Changes to a helical minibinder against an HPF/RaiA family protein

The target was an HPF/RaiA family ribosome-associated protein from a Planctomycetota bacterium, possibly a single domain of it, and the binder was an 89-residue minibinder. All structures and outcomes here were computed rather than measured, with each effect judged from a predicted interface.

Target sequence: MHIQFNTDSSIEGRDTLFASFRPDIEKTLERFSEHLTRLEIHVSDVNGDKKADDDVHCTLEARREGKKPNVVTNQAANPRQAVLGAVDKLKRSLESDLGRERDKARR

Starting binder sequence: DEEEEEEDEEDELEELLYFFDEDDIDFIRIYFRWLAYYFKKFLDAAKNGDPEEARYFLNIFINEIENFRESIRDIRKWYRKEALEKLKQ

This is the structural model for those sequences.
């Protein structure tokens, strides 16, 4: 599984930040690793409404051979919460898709 | 108006081949928000005279355009495969 990590300059230590998340991401998605060809990660301090306390946005795109991409988004107060919350959403999205694909294959 | 059978088959195939669902549209919206964000970061960096940051965000923007093309191609390929399977029934 190839992981691409994109972040903006407002997040300290771009490469160090990814290294801190990589083990947790790989562990959470371990059982899908044979299906995933690429995981693309976007993390940035993208301001929406200034009233919101959740300033960090994360988007994940996961690609599987012969399937549509899975995409999820998450917002949180810091990069770690934003990324790990998005990874949990992605896990649930993949579980749902794989379940439907197994049911279709069995009839 | 009275030659319906062949037009109905062609219309059905075109509907299947051009059909994006709500999840596909949401994917496209999310992706364009990131593209716009990176392009804005590029413009701001260039305006502020920071060529290293400008180059960084421009490179992300260009790479993400290619990634988007690949993702749209995969979505369209999936729909084409589903449409062809449905016509074989």
């Amino acid at each position: 599984m190839h992981i691409q990590f994109n972040t903006d300059s407002s997040i300290e230590g771009r490469d160090t930040l990814f290294a801190s998340f990589r083990p947790d991401i790989e562990k959470t998605l371990e059982r899908f690793s044979e299906h995933l060809t690429r995981l693309e990660i976007h993390v940035s301090d993208v301001n929406g409404d200034k009233k919101a306390d959740d300033d960090v946005h994360c988007t994940l795109e996961a690609r599987r051979e012969g399937k549509k991409p899975n995409v999820v988004t998450n917002q949180a107060a810091n990069p770690r919460q934003a990324v790990l919350g998005a990874v949990d959403k992605l896990k649930r999205s993949l579980e749902s898709d794989l379940g439907r694909e197994r049911d279709k294959a069995r009839r | 108006d009275e030659e319906e059978e062949e037009e109905d088959e062609e219309d059905e195939l075109e509907e299947l081949l051009y059909f994006f669902d709500e999840d596909d549209i949401d994917f496209i919206r999310i992706y364009f928000r990131w593209l716009a964000y990176y392009f804005k970061k590029f413009l701001d960096a260039a305006k502020n005279g920071d060529p290293e940051e400008a180059r960084y965000f421009l490179n992300i923007f260009i790479n993400e355009i290619e990634n988007f093309r690949e993702s749209i191609r995969d979505i369209r390929k999936w729909y084409r495969k589903e449409a062809l399977e449905k016509l074989k029934q």

The starting design laid its second and third helices across the target's strands. From helix 2, Phe27 rested on the target's Glu61 and Val71, Ile30 on Thr73, Trp34 and Tyr38 on His42, and Tyr37 on Asp8, Ser44 and Val46. From helix 3, Glu64, Asn67, Glu70, Ser71 and Asp74 met a polar stretch of the target that included Gln4, Arg38, Glu40 and Arg63. At one end, the binder's Glu53 and Tyr56 reached the target's Arg14. At the other, the binder's Asp21, Asp24, Ile75, Trp78 and Tyr79 surrounded the target's loop residue Lys68, while Glu82 paired with the target's Lys104.

Trial 1 made the change W34L, and the complex showed improved predicted binding. In helix 2, Trp34 had lain against the target's His42, Val43, Ser44 and Thr59 and hydrogen-bonded to Thr59. Leu34 kept only the packing on His42 and Thr59, and the binder's Phe27 gained contact with the target's Pro69. A compact hydrophobic side chain may let the helix settle on the strands more comfortably than a broad indole. This variant became the current lead.

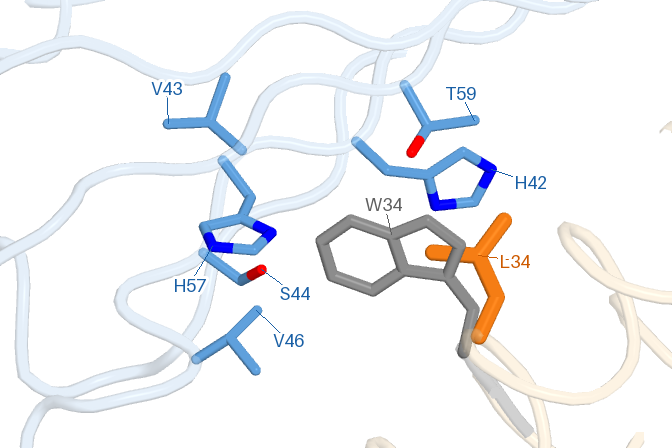
W34L near the target's His42, Val43, Ser44 and Thr59, with the old side chain gray, the new one orange and target residues blue. Dashes in these pictures mark polar contacts in a single prediction; the text goes by what most predictions agree on, which may be fewer bonds.

Trial 2 tested Y38H/E70W, which lost heavily to the current lead on predicted affinity. Tyr38 in helix 2 had packed against and hydrogen-bonded to the target's His42, and Glu70 in helix 3 had, in the current lead, formed a salt bridge with the target's Arg63. The variant could not be placed reliably on the target. Histidine has less reach than tyrosine and tryptophan cannot form a salt bridge, so either change could have been responsible.

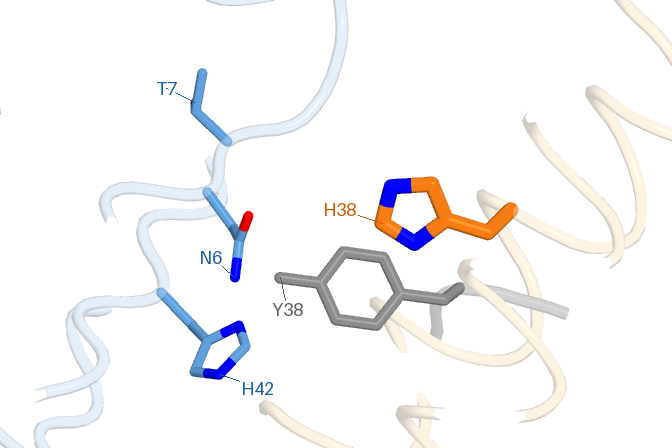
Y38H beside the target's Asn6, Thr7 and His42.

Trial 3, E64K, brought a decline in predicted affinity. Glu64 in helix 3 had hydrogen-bonded to the target's Gln4 and rested on His42, close to the like charge of Glu40. Lys64 turned that apparent repulsion into a salt bridge and hydrogen-bonded to His42, but gave up Gln4. The new contacts looked favorable and did not explain the decline, so Glu64 stayed.

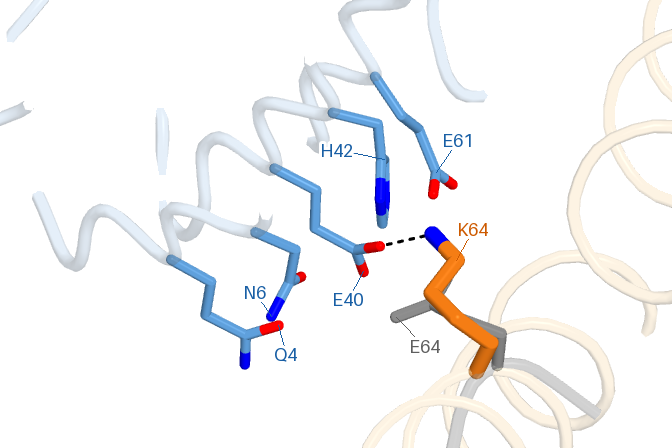
E64K among the target's Gln4, Asn6, Glu40, His42 and Glu61.

In trial 4, with Y56I, the computed affinity fell. Tyr56 in helix 3 had hydrogen-bonded to the backbone of the target's Thr7 and to Arg14, against which it also packed. Ile56 touched the target's Ile11 instead, and the binder's Ile60 lost its contact with the target's Asn6. A new hydrophobic contact apparently could not replace a long ring with a polar tip.

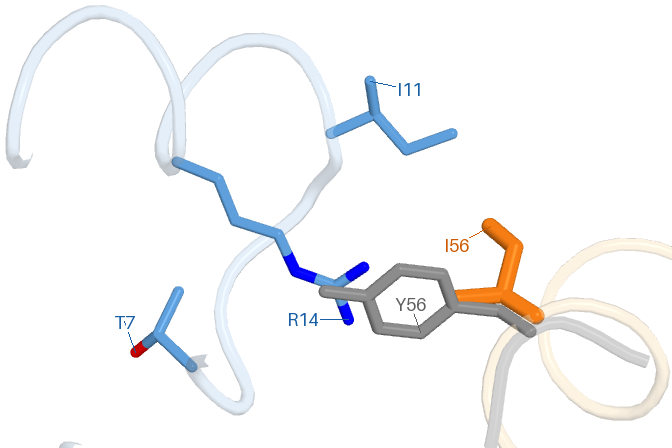
Y56I near the target's Thr7, Ile11 and Arg14.

Trial 5 introduced N63A/W78Q, and predicted binding was severely impaired. Both positions lay in helix 3. Asn63 had only grazed the target's Gln4, and Ala63 made no lasting contact. Gln78 still lay against the target's Lys68, as Trp78 had, and added a hydrogen bond to its backbone, while the binder's Tyr31 lost its bond to the target's Glu40. Removing an aromatic face from the lysine was one plausible cost, but the two changes were not separated.

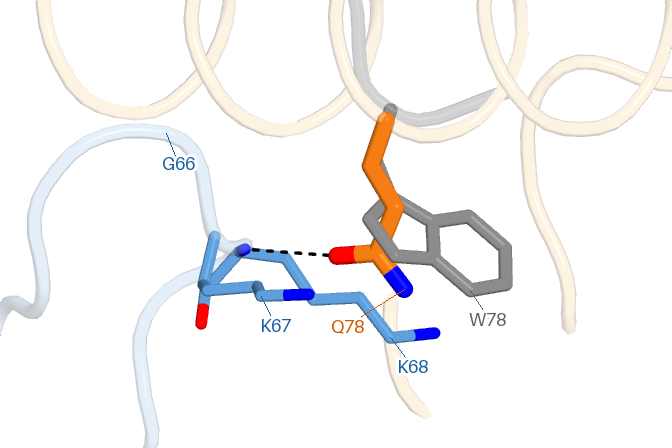
W78Q beside the target's Gly66, Lys67 and Lys68.

Trial 6 tested Y38E/K41Y, which fell far behind the current lead on predicted affinity. In helix 2, Tyr38 had engaged the target's His42, whereas Lys41 had only brushed Asp8. No dependable binding arrangement emerged for the variant. It had traded a ring for a carboxylate and removed a positive charge near an acidic target loop, and either might have hurt.

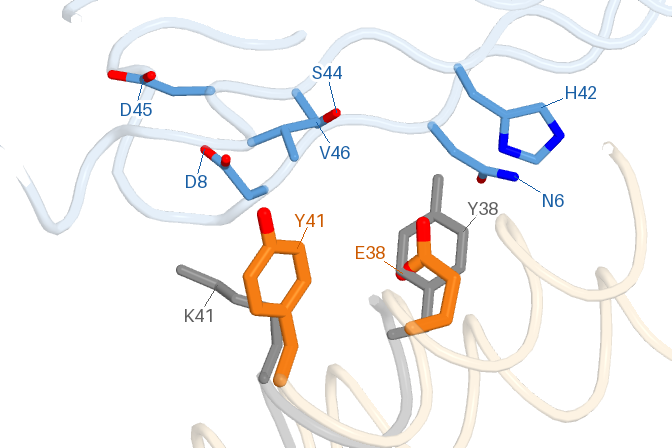
Y38E/K41Y laid onto the earlier design's pose, with the target's Asn6, Asp8, His42 and Val46 among the residues drawn.

Trial 7, E64W, produced a steep decline in predicted affinity. Trp64 packed against the target's Glu40 and His42 but lacked the hydrogen bond that Glu64 had made to Gln4. The binder's Tyr31 also switched from the target's Glu40 to Glu61. A bulky ring probably suited this polar patch poorly. Both lysine and tryptophan had now removed the like-charge pairing at this position without any predicted benefit.

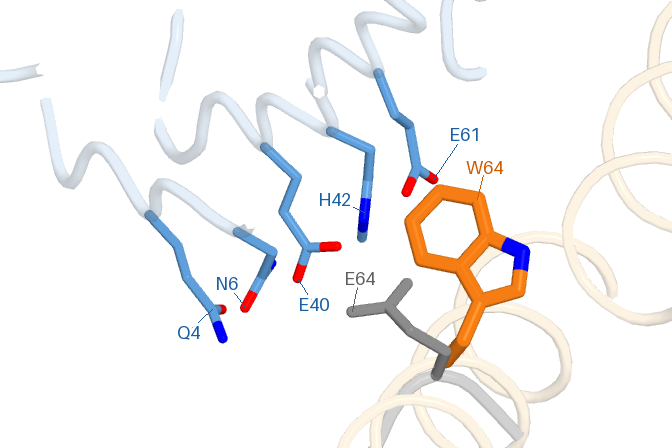
E64W among the target's Gln4, Asn6, Glu40, His42 and Glu61.

In trial 8, with Y38N/K41T, the modelled affinity dropped sharply, and again the binder's position on the target was uncertain. Asparagine can form hydrogen bonds, but it was probably too short to reproduce the contact of Tyr38 with the target's His42. Threonine also removed the charge of Lys41 near the target's Asp8, so the loss could not be assigned to one change.

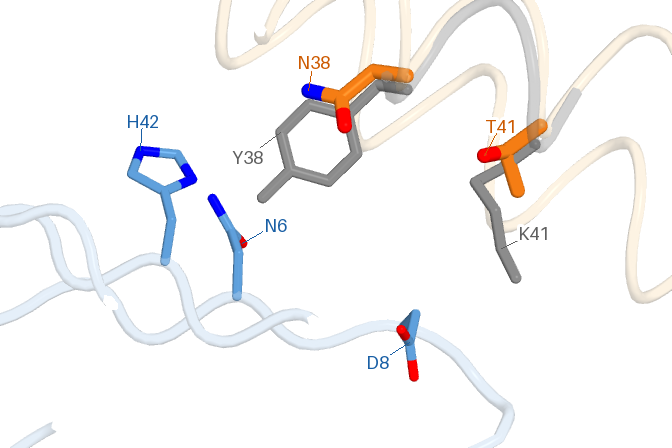
Y38N/K41T laid onto the earlier design's pose, near the target's Asn6, Asp8 and His42.

Trial 9 made the change Y79F, after which the complex showed greatly impaired predicted binding. Tyr79 in helix 3 had hydrogen-bonded to the target's Lys68 and packed against it, while Phe79 kept no stable contact. The binder's Asp21 lost its salt bridge to the same lysine, Phe27 came off the target's Glu61, and the binder's Tyr31 and Asn63 made new hydrogen bonds to the target's Glu61 and Glu40, respectively. Since only a hydroxyl had been removed, that group seemed to help organize the binder around Lys68.

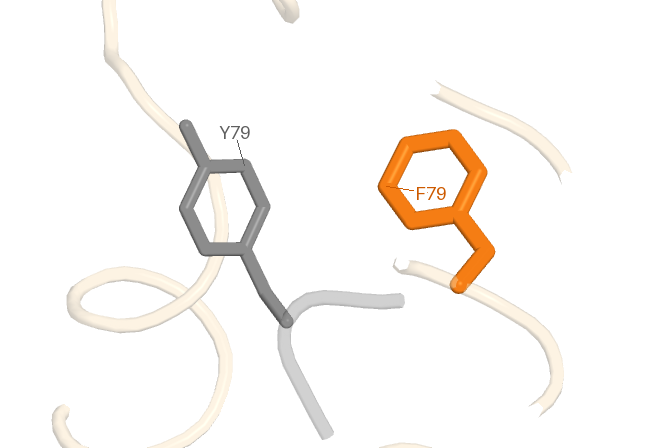
Y79F with the old binder laid onto the new pose, where no target residue is close enough to be drawn.

Trial 10 tested N67G, which lost to the current lead by a wide margin on predicted affinity. Asn67 in helix 3 had hydrogen-bonded to the target's Arg38 and Glu40 and packed on Glu40. Gly67 retained only the backbone bond to the target's Arg63, and other contacts with the target's Gln4 and Pro69 disappeared. An amide can both donate and accept hydrogen bonds, which suits a site between opposite charges. Glycine offers no such side chain and may also have loosened the helix.

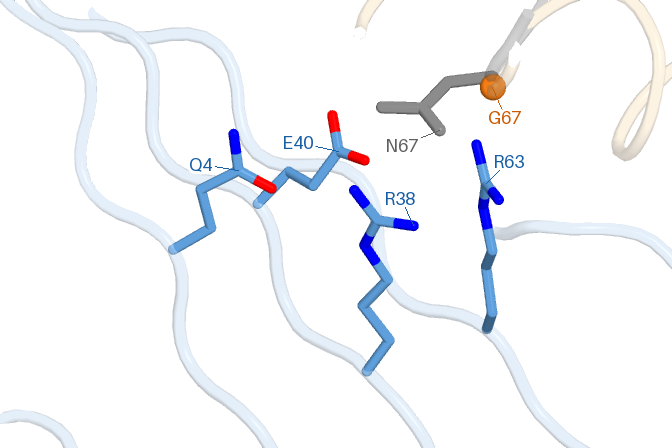
N67G near the target's Gln4, Arg38, Glu40 and Arg63.

Trial 11, D24Q, gave a large decline in predicted affinity. Asp24 in helix 2 had formed a salt bridge with the target's Lys68, whereas neutral Gln24 merely lay against it. The binder's Tyr79 lost its hydrogen bond to that lysine too. Together with trial 9, this suggested that the groups holding Lys68 depended on one another.

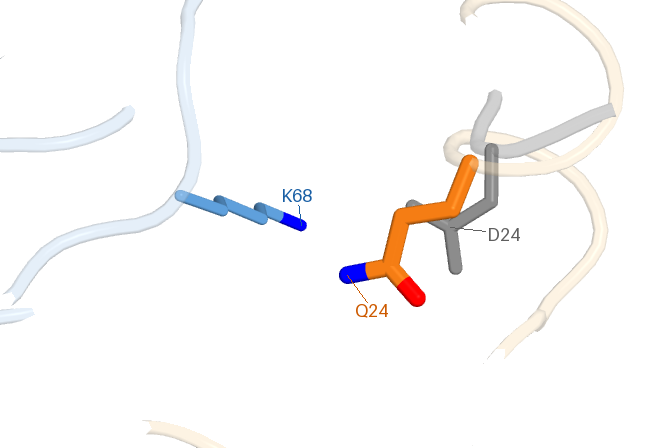
D24Q beside the target's Lys68.

In trial 12, with Y38F alone, the predicted affinity fell steeply. Phe38 lacked the hydrogen bond from Tyr38 to the target's His42 and hardly reached that residue. The binder's Glu64 moved its hydrogen bond from the target's Gln4 to His42, and Tyr31 gained one to the target's Glu61, without making up the loss. A ring by itself was apparently insufficient here, which pointed to the hydroxyl.

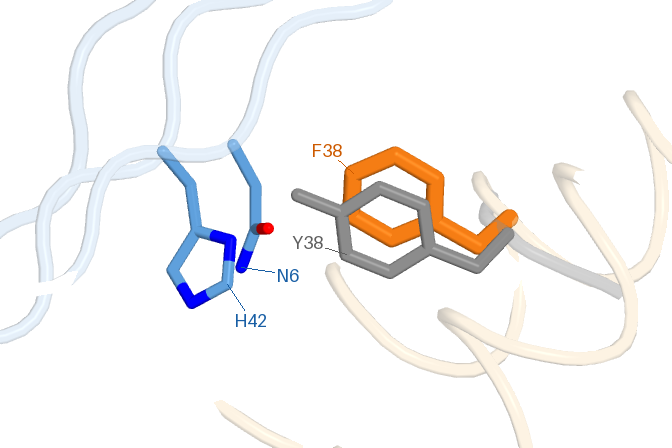
Y38F beside the target's Asn6 and His42.

Trial 13 introduced Y38L, and predicted binding was again badly impaired, with no trustworthy placement on the target. Leucine supplied neither the ring nor the hydroxyl that Tyr38 had presented to the target's His42. Every replacement tried at this position, alone or paired, was consistent with a need for tyrosine's combination of reach and hydrogen bonding.

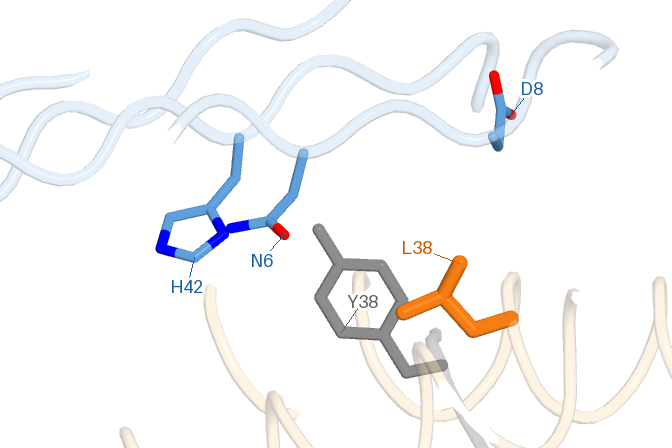
Y38L near the target's Asn6, Asp8 and His42.

Trial 14 tested E53N, which roughly tied with the current lead on predicted affinity. Glu53 in helix 3 had paired with the target's Arg14 in the starting design, but it had no persistent partner in the current lead, and neither did Asn53. Its charge seemed to contribute little, and the change was not carried forward.

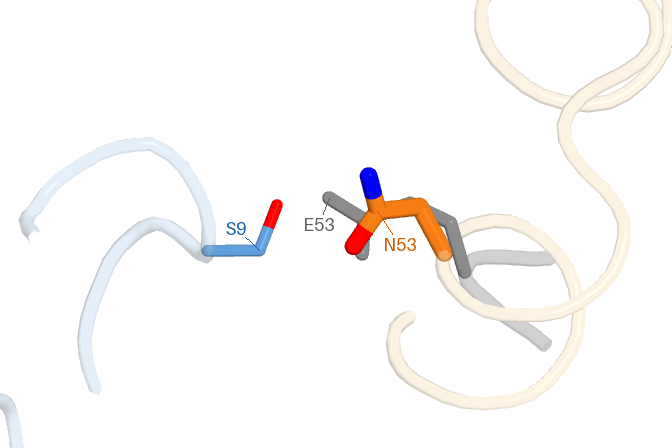
E53N near the target's Ser9.

Trial 15, F68H/E85M, led to a major decline in predicted affinity. In helix 3, Phe68 had scarcely touched the target's Arg63, while Glu85 had formed a salt bridge with Lys104. The binder shifted on the target, with His68 packing on His42 and Thr59 and hydrogen-bonding to Glu61, and Met85 left without a regular partner. The binder's Phe27 and Leu34 lost their contacts with the target's Glu61 and Thr59, respectively. The histidine may have disturbed the seating of helix 2, though the lost salt bridge could also have mattered.

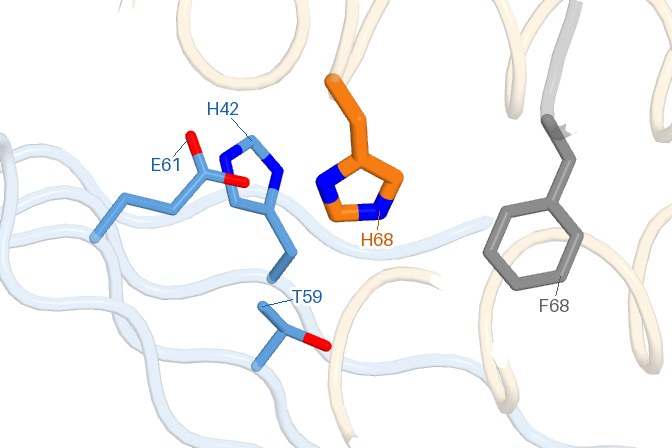
F68H with the old binder laid onto the new pose, near the target's His42, Thr59 and Glu61.

In trial 16, with F27T/W78Y, the predicted affinity rose. Phe27 in helix 2 had covered the target's Glu61, Pro69 and Val71, whereas Thr27 touched only Val71. Tyr78 preserved the aromatic packing of Trp78 on the target's Lys68. The binder's Tyr31 left the target's Glu40, packed on Glu61 and hydrogen-bonded to Arg63. Meanwhile, Glu64 traded the target's Gln4 for His42, and Asn67 stopped packing on Glu40.

The smaller threonine may have made room for Tyr31, although neither change was tested alone. The gain also suggested that losing the Tyr31 bond to Glu40 or the Glu64 bond to Gln4 did not by itself explain the earlier declines. Both changes entered the current lead.

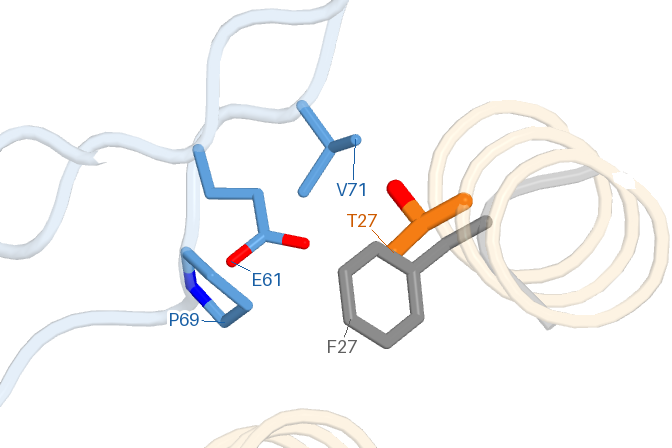
F27T near the target's Glu61, Pro69 and Val71.

Trial 17 made the change I60L, and the complex showed improved predicted binding. In the current lead, Ile60 in helix 3 had only skimmed the target's Asn6 and His42. Leu60 packed against Asn6, and the binder's Tyr31 gained contact with the target's Val71. Leucine branches farther from the backbone and generally favors helices more than isoleucine, either of which might have improved the fit. The change was kept.

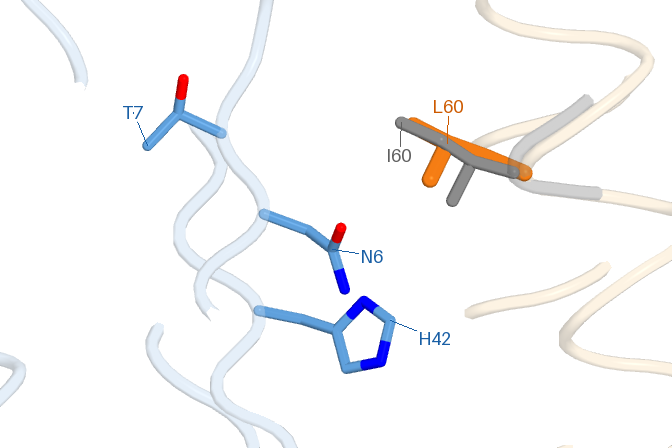
I60L beside the target's Asn6, Thr7 and His42.

The best design overall therefore carried F27T/W34L/I60L/W78Y. Its interface was modelled with confidence, and it was predicted to bind far better than the starting design.

Final binder sequence: DEEEEEEDEEDELEELLYFFDEDDIDTIRIYFRLLAYYFKKFLDAAKNGDPEEARYFLNLFINEIENFRESIRDIRKYYRKEALEKLKQ

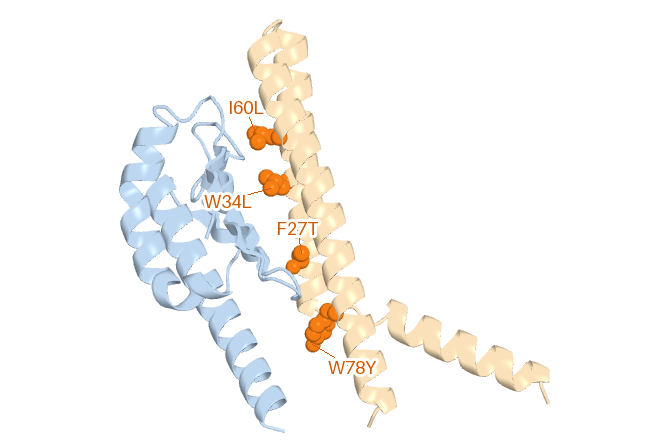
The whole final complex, with the target pale blue, the binder pale orange and the side chains that differ from the start as orange spheres.

Against this target, the predictions favored specific polar contacts around His42 and Lys68. His42 was best served by tyrosine at binder position 38, with Leu34 and Glu64 alongside. Lys68 was best held by the negative charge of Asp24 and the hydroxyl of Tyr79, accompanied by Asp21 and an aromatic ring at position 78. The models also preferred the binder's Tyr56 at the backbone of the target's Thr7, and the amide of Asn67 near the target's Glu40. Acidic binder residues faced the target's Arg38, Arg63 and Lys104, though those pairings were not tested singly.

For packing over the strands, the predictions favored moderate size: leucine at binder positions 34 and 60, and threonine at 27 when combined with Tyr78. They disfavored removing the hydroxyls at 38 or 79, neutralizing Asp24, putting isoleucine at 56 or glycine at 67, and replacing Glu64 with lysine or tryptophan merely to relieve an apparent charge clash.